# Designing a minibinder for a Pontibacter cyclic nucleotide-binding protein

How does a small helical protein grip a surface that mixes oily and charged side chains? At this site on a cyclic nucleotide-binding domain-containing protein from Pontibacter, leucine and methionine lie among lysine, arginine and serine. A binder must cover the nonpolar patches without stranding polar groups away from water.

Target sequence: MSVRDFIKRGMIEGESETLDRGSCIFRQGEEVSFFYLVTQGRVALTDYTTGKDEQAVAPPDYLLGITDLLHDTYSFTAYTLEHTELIRIKREAIKKALHENPMLRLYLLKMMSWEASLTNTAFE

Starting binder, 81 residues: MSSEKEAYDFIAKLIKEAIKEGKSSKETVEEVIKKLIKLSGDPIDEDIIEDLVEPLAELLKKNKEKLIQILAIAFIVAEDS

Predicted starting complex, target first:
Amino acid sequence: MSVRDFIKRGMIEGESETLDRGSCIFRQGEEVSFFYLVTQGRVALTDYTTGKDEQAVAPPDYLLGITDLLHDTYSFTAYTLEHTELIRIKREAIKKALHENPMLRLYLLKMMSWEASLTNTAFE
Amino acid sequence: MSSEKEAYDFIAKLIKEAIKEGKSSKETVEEVIKKLIKLSGDPIDEDIIEDLVEPLAELLKKNKEKLIQILAIAFIVAEDS
């Protein structure tokens, strides 16, 4: 059961947003308050601390920012590559869902393992 | 009190002990995941665990601290139950 399924069932509260191409969703170093589910479109994640212009395109239904759940600030900048539809979710809503639905843990772990495999830095 | 730091330290200790016993990266990851599932009270699903072992074992080799971080994130709620 995915995060999108949880939202459809009313188990996770989220707010829909639509952004034009080239819009910034959040910036590296900003305070972590929300995570964003990409429901349509394409979003790039960039880590400017590497000094490279490399970016990764988030897979479908990825929850942007989730690997920073336990951090104070975002580790990546997220911006849209095209017209994109998002669902904005509070940090506490994700924590509540994990508490109430243990199987979500393994789904999120699989999702986070993808993002963790992209980093070439051992120092965050 | 349950906290992110306590989860991190606990998981780091589990990994350190498994490596000290001579366990492979795959054995270490599998053991740690199963222990965390058991502590959280979740049913063990071997098919899901099998899907996770390879990518997480690679992560353990490349970036142990990042592996511990995502495990702590996924299982932090186990300390609240």
């Amino acid at each position: 059961m995915s995060v999108r399924d949880f939202i459809k069932r009313g188990m996770i509260e989220g707010e829909s947003e639509t952004l034009d191409r080239g819009s910034c969703i959040f910036r590296q170093g900003e305070e972590v308050s929300f995570f964003y589910l990409v429901t349509q479109g394409r979003v790039a994640l960039t880590d400017y601390t590497t000094g490279k212009d490399e970016q990764a395109v988030a897979p479908p239904d990825y929850l942007l920012g989730i690997t920073d759940l336990l951090h104070d600030t975002y580790s990546f900048t997220a911006y849209t590559l095209e017209h994109t539809e998002l669902i904005r979710i509070k940090r506490e809503a994700i924590k509540k869902a994990l508490h109430e639905n243990p199987m979500l843990r393994l789904y999120l772990l699989k999702m986070m393992s993808w993002e963790a495999s992209l980093t070439n830095t051992a120092f965050e | 009190m349950s906290s992110e730091k306590e989860a991190y330290d606990f998981i780091a200790k589990l990994i350190k002990e498994a490596i000290k016993e001579g366990k492979s990266s795959k054995e270490t990851v599998e053991e740690v995941i199963k222990k965390l599932i058991k502590l959280s009270g979740d049913p063990i699903d071997e098919d899901i665990i099998e899907d996770l072992v390879e990518p997480l074992a690679e992560l353990l080799k490349k970036n142990k601290e990042k592996l511990i971080q995502i495990l702590a994130i996924a299982f932090i709620v186990a300390e609240d139950s």

Every structure and binding effect here comes from computation, not measurement, and may be mistaken. Each step mutates the binder and compares it with the reference, the best design so far, which is initially the starting binder.

## Step 1. p.Leu56Pro

With p.Leu56Pro, the binder is predicted to bind more weakly. Leu56, in its third helix, rests against target Leu109 and Ser113, whereas the mutant cannot be placed reliably. Proline lacks both leucine's reach and a backbone NH, so it may disturb the contact and the helix alike. The reference stays.

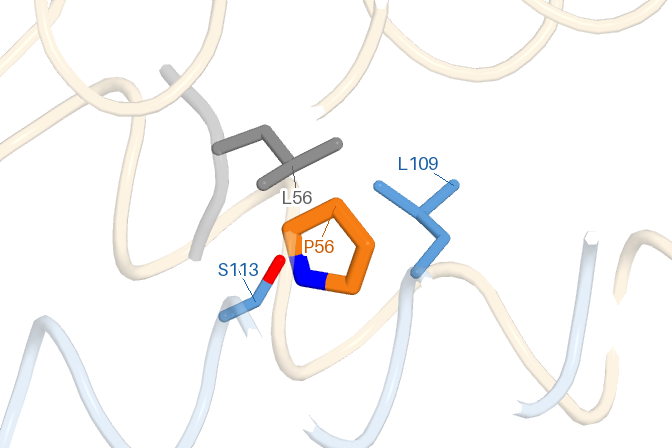
Binder p.Leu56Pro near target Leu109 and Ser113, with the old side chain gray, the new one orange and target residues blue. Each close-up shows one of several predicted models, with close polar atoms joined by dashes; the discussion ignores those that don't recur across predictions.

## Step 2. p.Asp45Leu, p.Leu56Met, p.Ala74Val

This trio is expected to give a weaker binder and is dropped. In the reference, loop residue Asp45 has no lasting target contact, while Ala74, in the fourth helix, touches target Leu109 and makes a backbone hydrogen bond to target Arg105. The mutant's position is uncertain, and these changes cannot be separated from the replacement of Leu56.

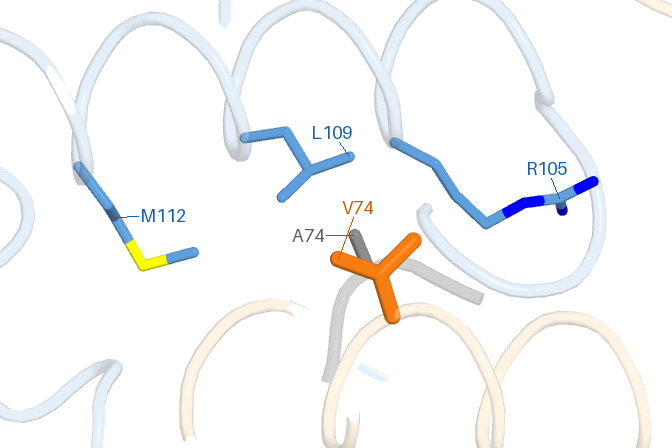
Binder p.Ala74Val near target Arg105, Leu109 and Met112.

## Step 3. p.Ser40Asn, p.Ile70Ser

Together, these mutations are predicted to make the design bind more weakly. Binder Ser40 only grazes target Arg105, but Ile70, in the fourth helix, covers target Leu109, Met112 and Ser113. No dependable complex emerges. Trading that nonpolar cover for a small polar serine is the likelier cause, and neither mutation is kept.

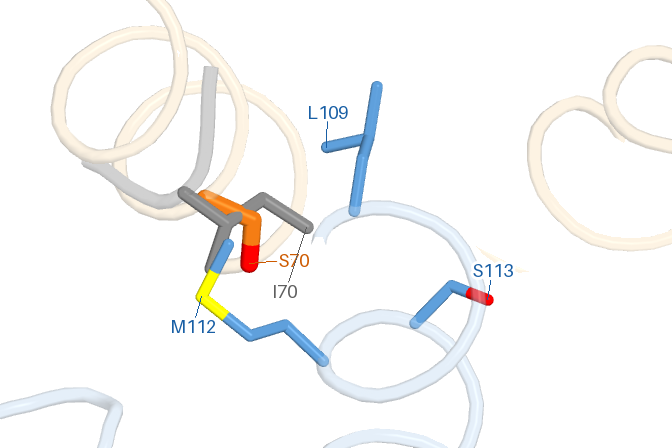
Binder p.Ile70Ser near target Leu109, Met112 and Ser113.

## Step 4. p.Leu56Gln

The p.Leu56Gln variant is expected to be a weaker binder and is set aside. Glutamine suits helices, but brings a polar amide to a position facing target Leu109, and the model again finds no clear placement. Taken with the proline and methionine variants, this suggests that leucine's shape and nonpolar character both matter.

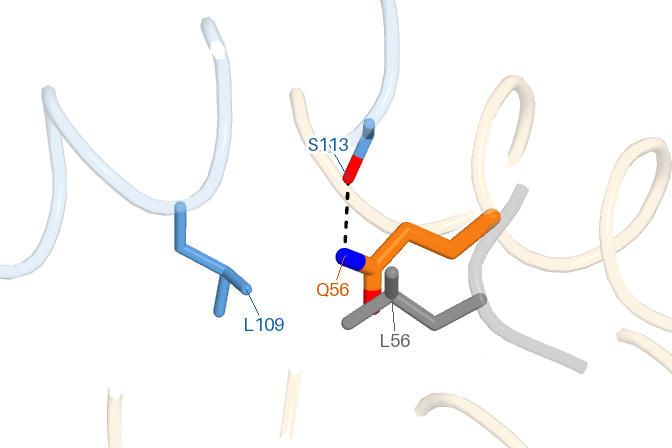
Binder p.Leu56Gln near target Leu109 and Ser113.

## Step 5. p.Val77Leu

With p.Val77Leu, predicted binding is essentially unchanged. Val77, late in the binder's fourth helix, lies against target Leu98 and His99. Leucine keeps Leu98, reaches target Lys95 and meets His99 through a backbone hydrogen bond. This edge seems to accept either size, and valine remains.

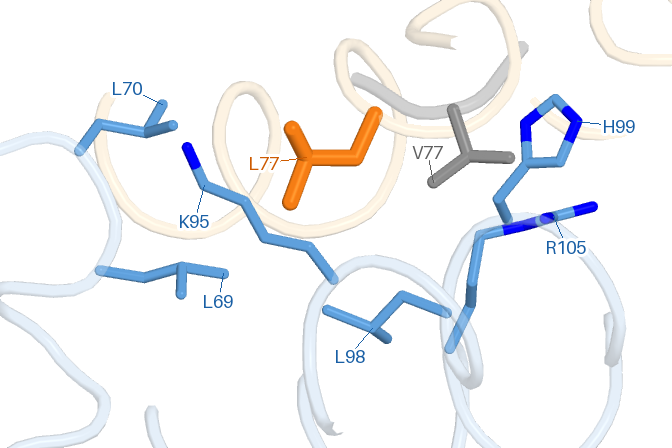
Binder p.Val77Leu near target Lys95, Leu98 and His99.

## Step 6. p.Leu59Val

The p.Leu59Val mutant is predicted to bind much more tightly and becomes the reference. Leu59, in the third helix, touches target Ala116; the shorter valine touches target Ser113 as well.

Elsewhere, binder Leu52 gains target Leu106 and binder Ile70 gains Ala116, while binder Phe75 and Val77 lose target Arg105 and His99, respectively. A compact side chain facing small residues plausibly lets the helices settle together better.

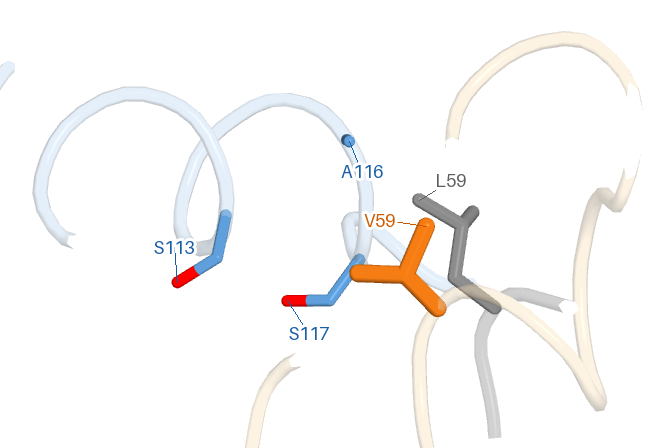
Binder p.Leu59Val near target Ser113, Ala116 and Ser117.

## Step 7. p.Leu52Tyr, p.Ile70Trp

This pair is expected to make a far weaker binder and is discarded. Leu52, in the third helix, sits against target Leu106, Leu109 and Lys110, and Ile70 spans target Leu109, Met112, Ser113 and Ala116. With the aromatic replacements, no trustworthy arrangement is found. Either ring, or both, may crowd an already close fit.

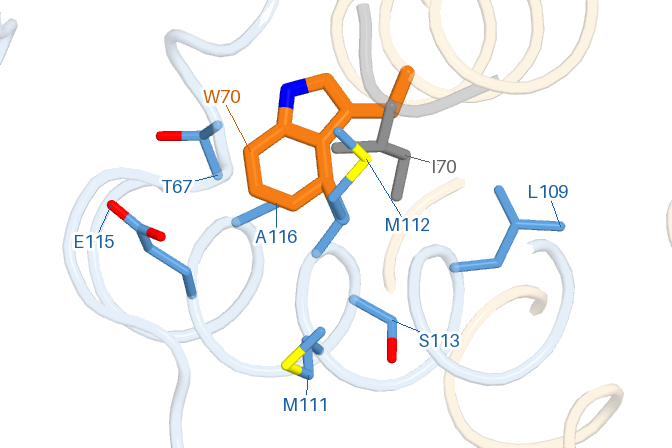
Binder p.Ile70Trp near target Leu109, Met112, Ser113 and Ala116.

## Step 8. p.Ile48Val, p.Ala78Ser

Predicted binding stays about level with these two mutations, so the reference stands. Valine preserves the contact of binder residue 48 with target Leu106. Binder Ala78 touches target Arg105 and makes a backbone hydrogen bond to target His99, whereas serine only brushes them. Binder Val77 regains His99, perhaps compensating.

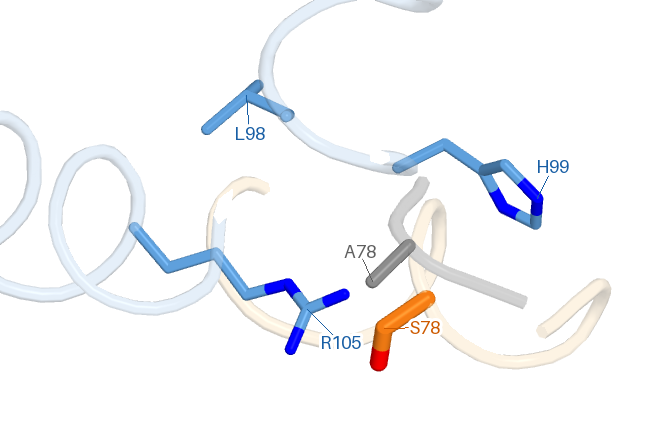
Binder p.Ala78Ser near target Leu98, His99 and Arg105.

## Step 9. p.Ile37Met, p.Glu79Ile

The double mutant is predicted to bind more tightly, and both mutations carry forward. Methionine, in the second helix, meets target Leu106 just as isoleucine does, and neither residue at binder position 79 holds a target contact. Binder Phe75 and Val77 recover target Arg105 and His99, respectively, but the mutated residues' own contacts do not explain the gain.

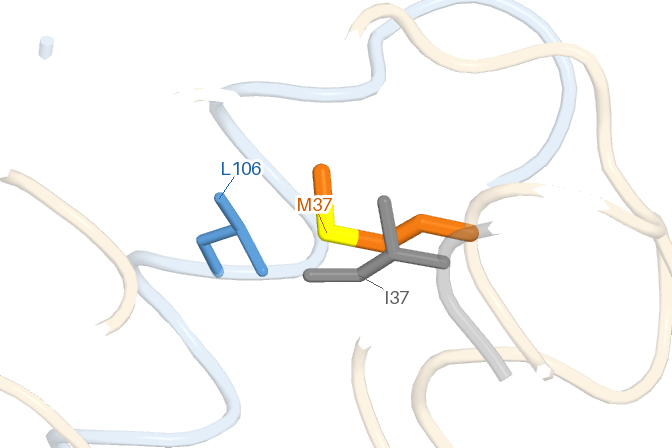
Binder p.Ile37Met near target Leu106.

## Step 10. p.Ala74Ile, p.Asp80Asn

These mutations yield a design expected to be a stronger binder, and it becomes the reference. Isoleucine keeps alanine's contacts with target Arg105 and Leu109 and extends to target Met112, possibly filling spare nonpolar space. Asn80, in the binder's tail, skims target His99, where aspartate has no stable contact.

Binder Asn63 also gains a hydrogen bond to target Thr119, while binder Gln69 and Ile73 let go of target Thr67. Neither mutation can claim the benefit alone.

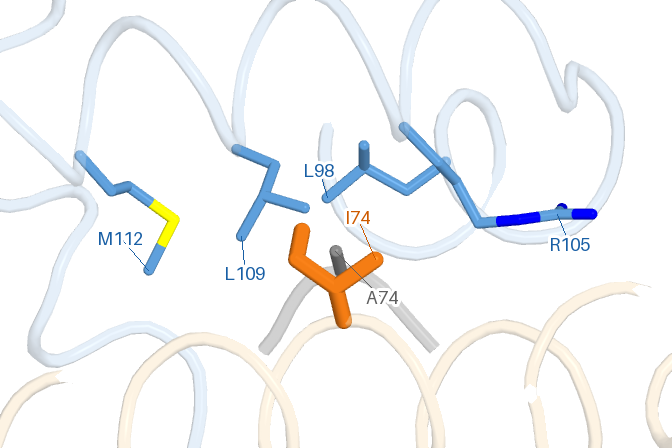
Binder p.Ala74Ile near target Arg105, Leu109 and Met112.

## Step 11. p.Ile33Leu, p.Asp45Pro, p.Leu52Thr

With all three, the binder is predicted to bind much more weakly, and none is adopted. Leu33, in the second helix, newly grazes target Leu109, and binder position 45 remains uninvolved. Thr52 retains leucine's partners, target Leu106 and Lys110, but binder Ile70 loses target Ser113. Threonine may cover this patch poorly, although the proline could also contribute.

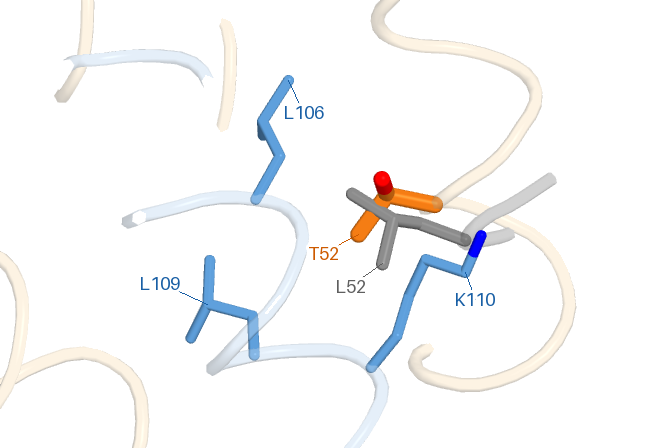
Binder p.Leu52Thr near target Leu106, Leu109 and Lys110.

## Step 12. p.Val59His, p.Lys66Val, p.Ser81Thr

A far weaker binder is expected from this combination, which is rejected. In the reference, Val59 meets target Ser113 and Ala116, Lys66 lies along target Ala116 and Thr119, and terminal Ser81 touches target His99. The mutant has no convincing docked position. A bulky histidine where a compact residue helped is one plausible cause, though it is not tested alone.

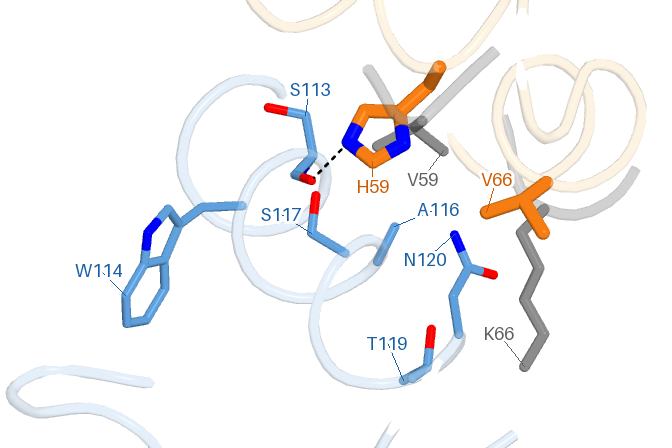
Binder p.Val59His and p.Lys66Val near target Ser113, Ala116 and Thr119.

## Step 13. p.Leu52Thr, p.Ser81Asn

This design is predicted to bind far more weakly, leaving the reference in place. Thr52 keeps target Lys110 but trades target Leu106 for Leu109, and Asn81 gives up serine's contact with target His99. Binder Ile48 and Val59 lose target Met103 and Ser113, respectively, despite new contacts nearby. Both designs containing Thr52 fall sharply, which suggests that this position needs leucine's larger nonpolar surface.

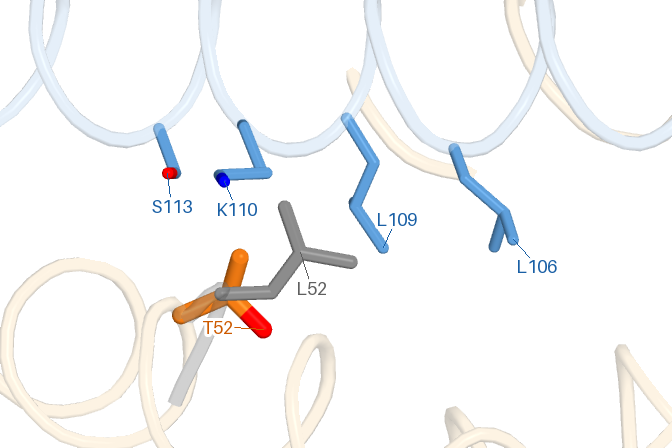
Binder p.Leu52Thr near target Leu106, Leu109, Lys110 and Ser113.

## Step 14. p.Ile33Leu

Alone, p.Ile33Leu makes little difference to predicted binding and is not retained. Leucine just reaches target Leu109, which isoleucine does not steadily contact, and binder Asn63 loses its hydrogen bond to target Thr119. This mutation is therefore an unlikely cause of the drop in step 11.

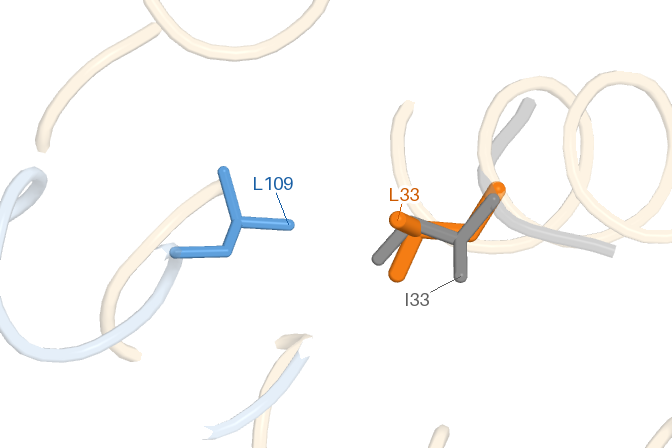
Binder p.Ile33Leu near target Leu109.

## Step 15. p.Ile33Leu, p.Leu36Gln, p.Pro55Val

The triple mutant is expected to be a stronger binder and takes over as the reference. Leu33 again skims target Leu109, and binder position 36 stays out of the interface. Pro55, in the third helix, rests on target Lys110, whereas valine lightly touches target Lys110 and Ser113. Binder Leu52 gains Leu109, while binder Ile48 loses target Leu106.

Restoring a backbone NH at position 55 may steady the helix. Since Leu33 alone is neutral, Gln36, Val55 or the combination probably accounts for the gain.

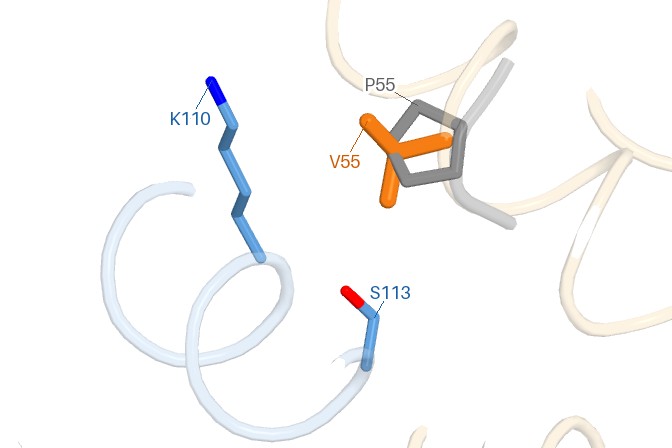
Binder p.Pro55Val near target Lys110 and Ser113.

## Step 16. p.Asp42Met, p.Lys66Arg, p.Asn80His

These mutations are predicted to make the design bind much more weakly and are not carried forward. Binder loop residue Asp42 touches target Pro102 and forms a salt bridge with target Arg105; methionine lies against Arg105 and target Leu106 but cannot pair with the charge.

Arg66 exchanges lysine's contact with target Ala116 for a salt bridge to target Glu115, and His80 preserves the backbone hydrogen bond to target His99. Binder Met37 and Leu52 both lose Leu106. The broken Asp42 salt bridge is a plausible, unproven cause.

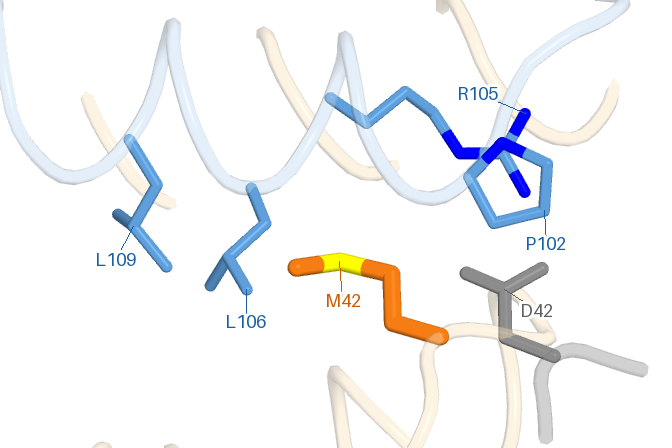
Binder p.Asp42Met near target Pro102, Arg105 and Leu106.

## What this target wants

The best design is the one from step 15, predicted to bind much more tightly than the start, with a confidently modelled interface. It carries p.Ile33Leu, p.Leu36Gln, p.Ile37Met, p.Pro55Val, p.Leu59Val, p.Ala74Ile, p.Glu79Ile and p.Asp80Asn.

Final binder: MSSEKEAYDFIAKLIKEAIKEGKSSKETVEEVLKKQMKLSGDPIDEDIIEDLVEVLAEVLKKNKEKLIQILAIIFIVAINS

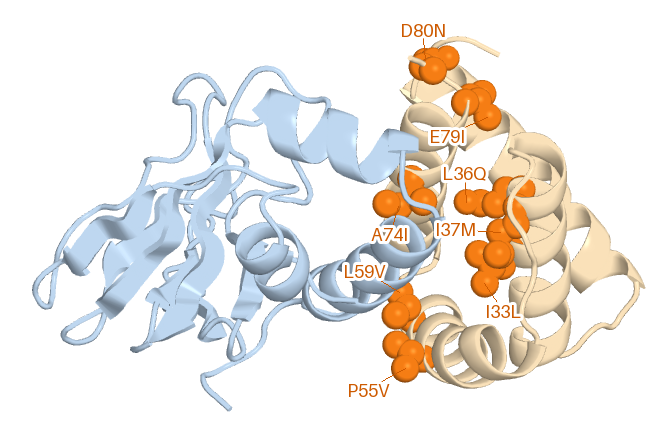
The whole final complex, with the target pale blue, the binder pale orange and side chains that differ from the start as orange spheres.

The predictions favor aliphatic side chains around target Leu109: leucine at binder positions 52 and 56, and isoleucine at 70 and probably 74, both of which also reach target Met112. Opposite target Ser113 and Ala116, they favor a compact valine at 59, the clearest gain from any single mutation.

Around that core, the favored design keeps binder Asp42 paired with target Arg105, covers target Leu106 with binder Met37 and Leu52, and makes backbone hydrogen bonds from its C-terminal end to target His99. Binder positions 33, 48 and 77 appear to tolerate modest aliphatic swaps.

The predictions disfavor proline or glutamine at binder position 56. With less certainty, because the mutations come in groups, they also argue against small polar residues or large aromatic rings at 52 and 70, histidine at 59, and removing the negative charge at 42.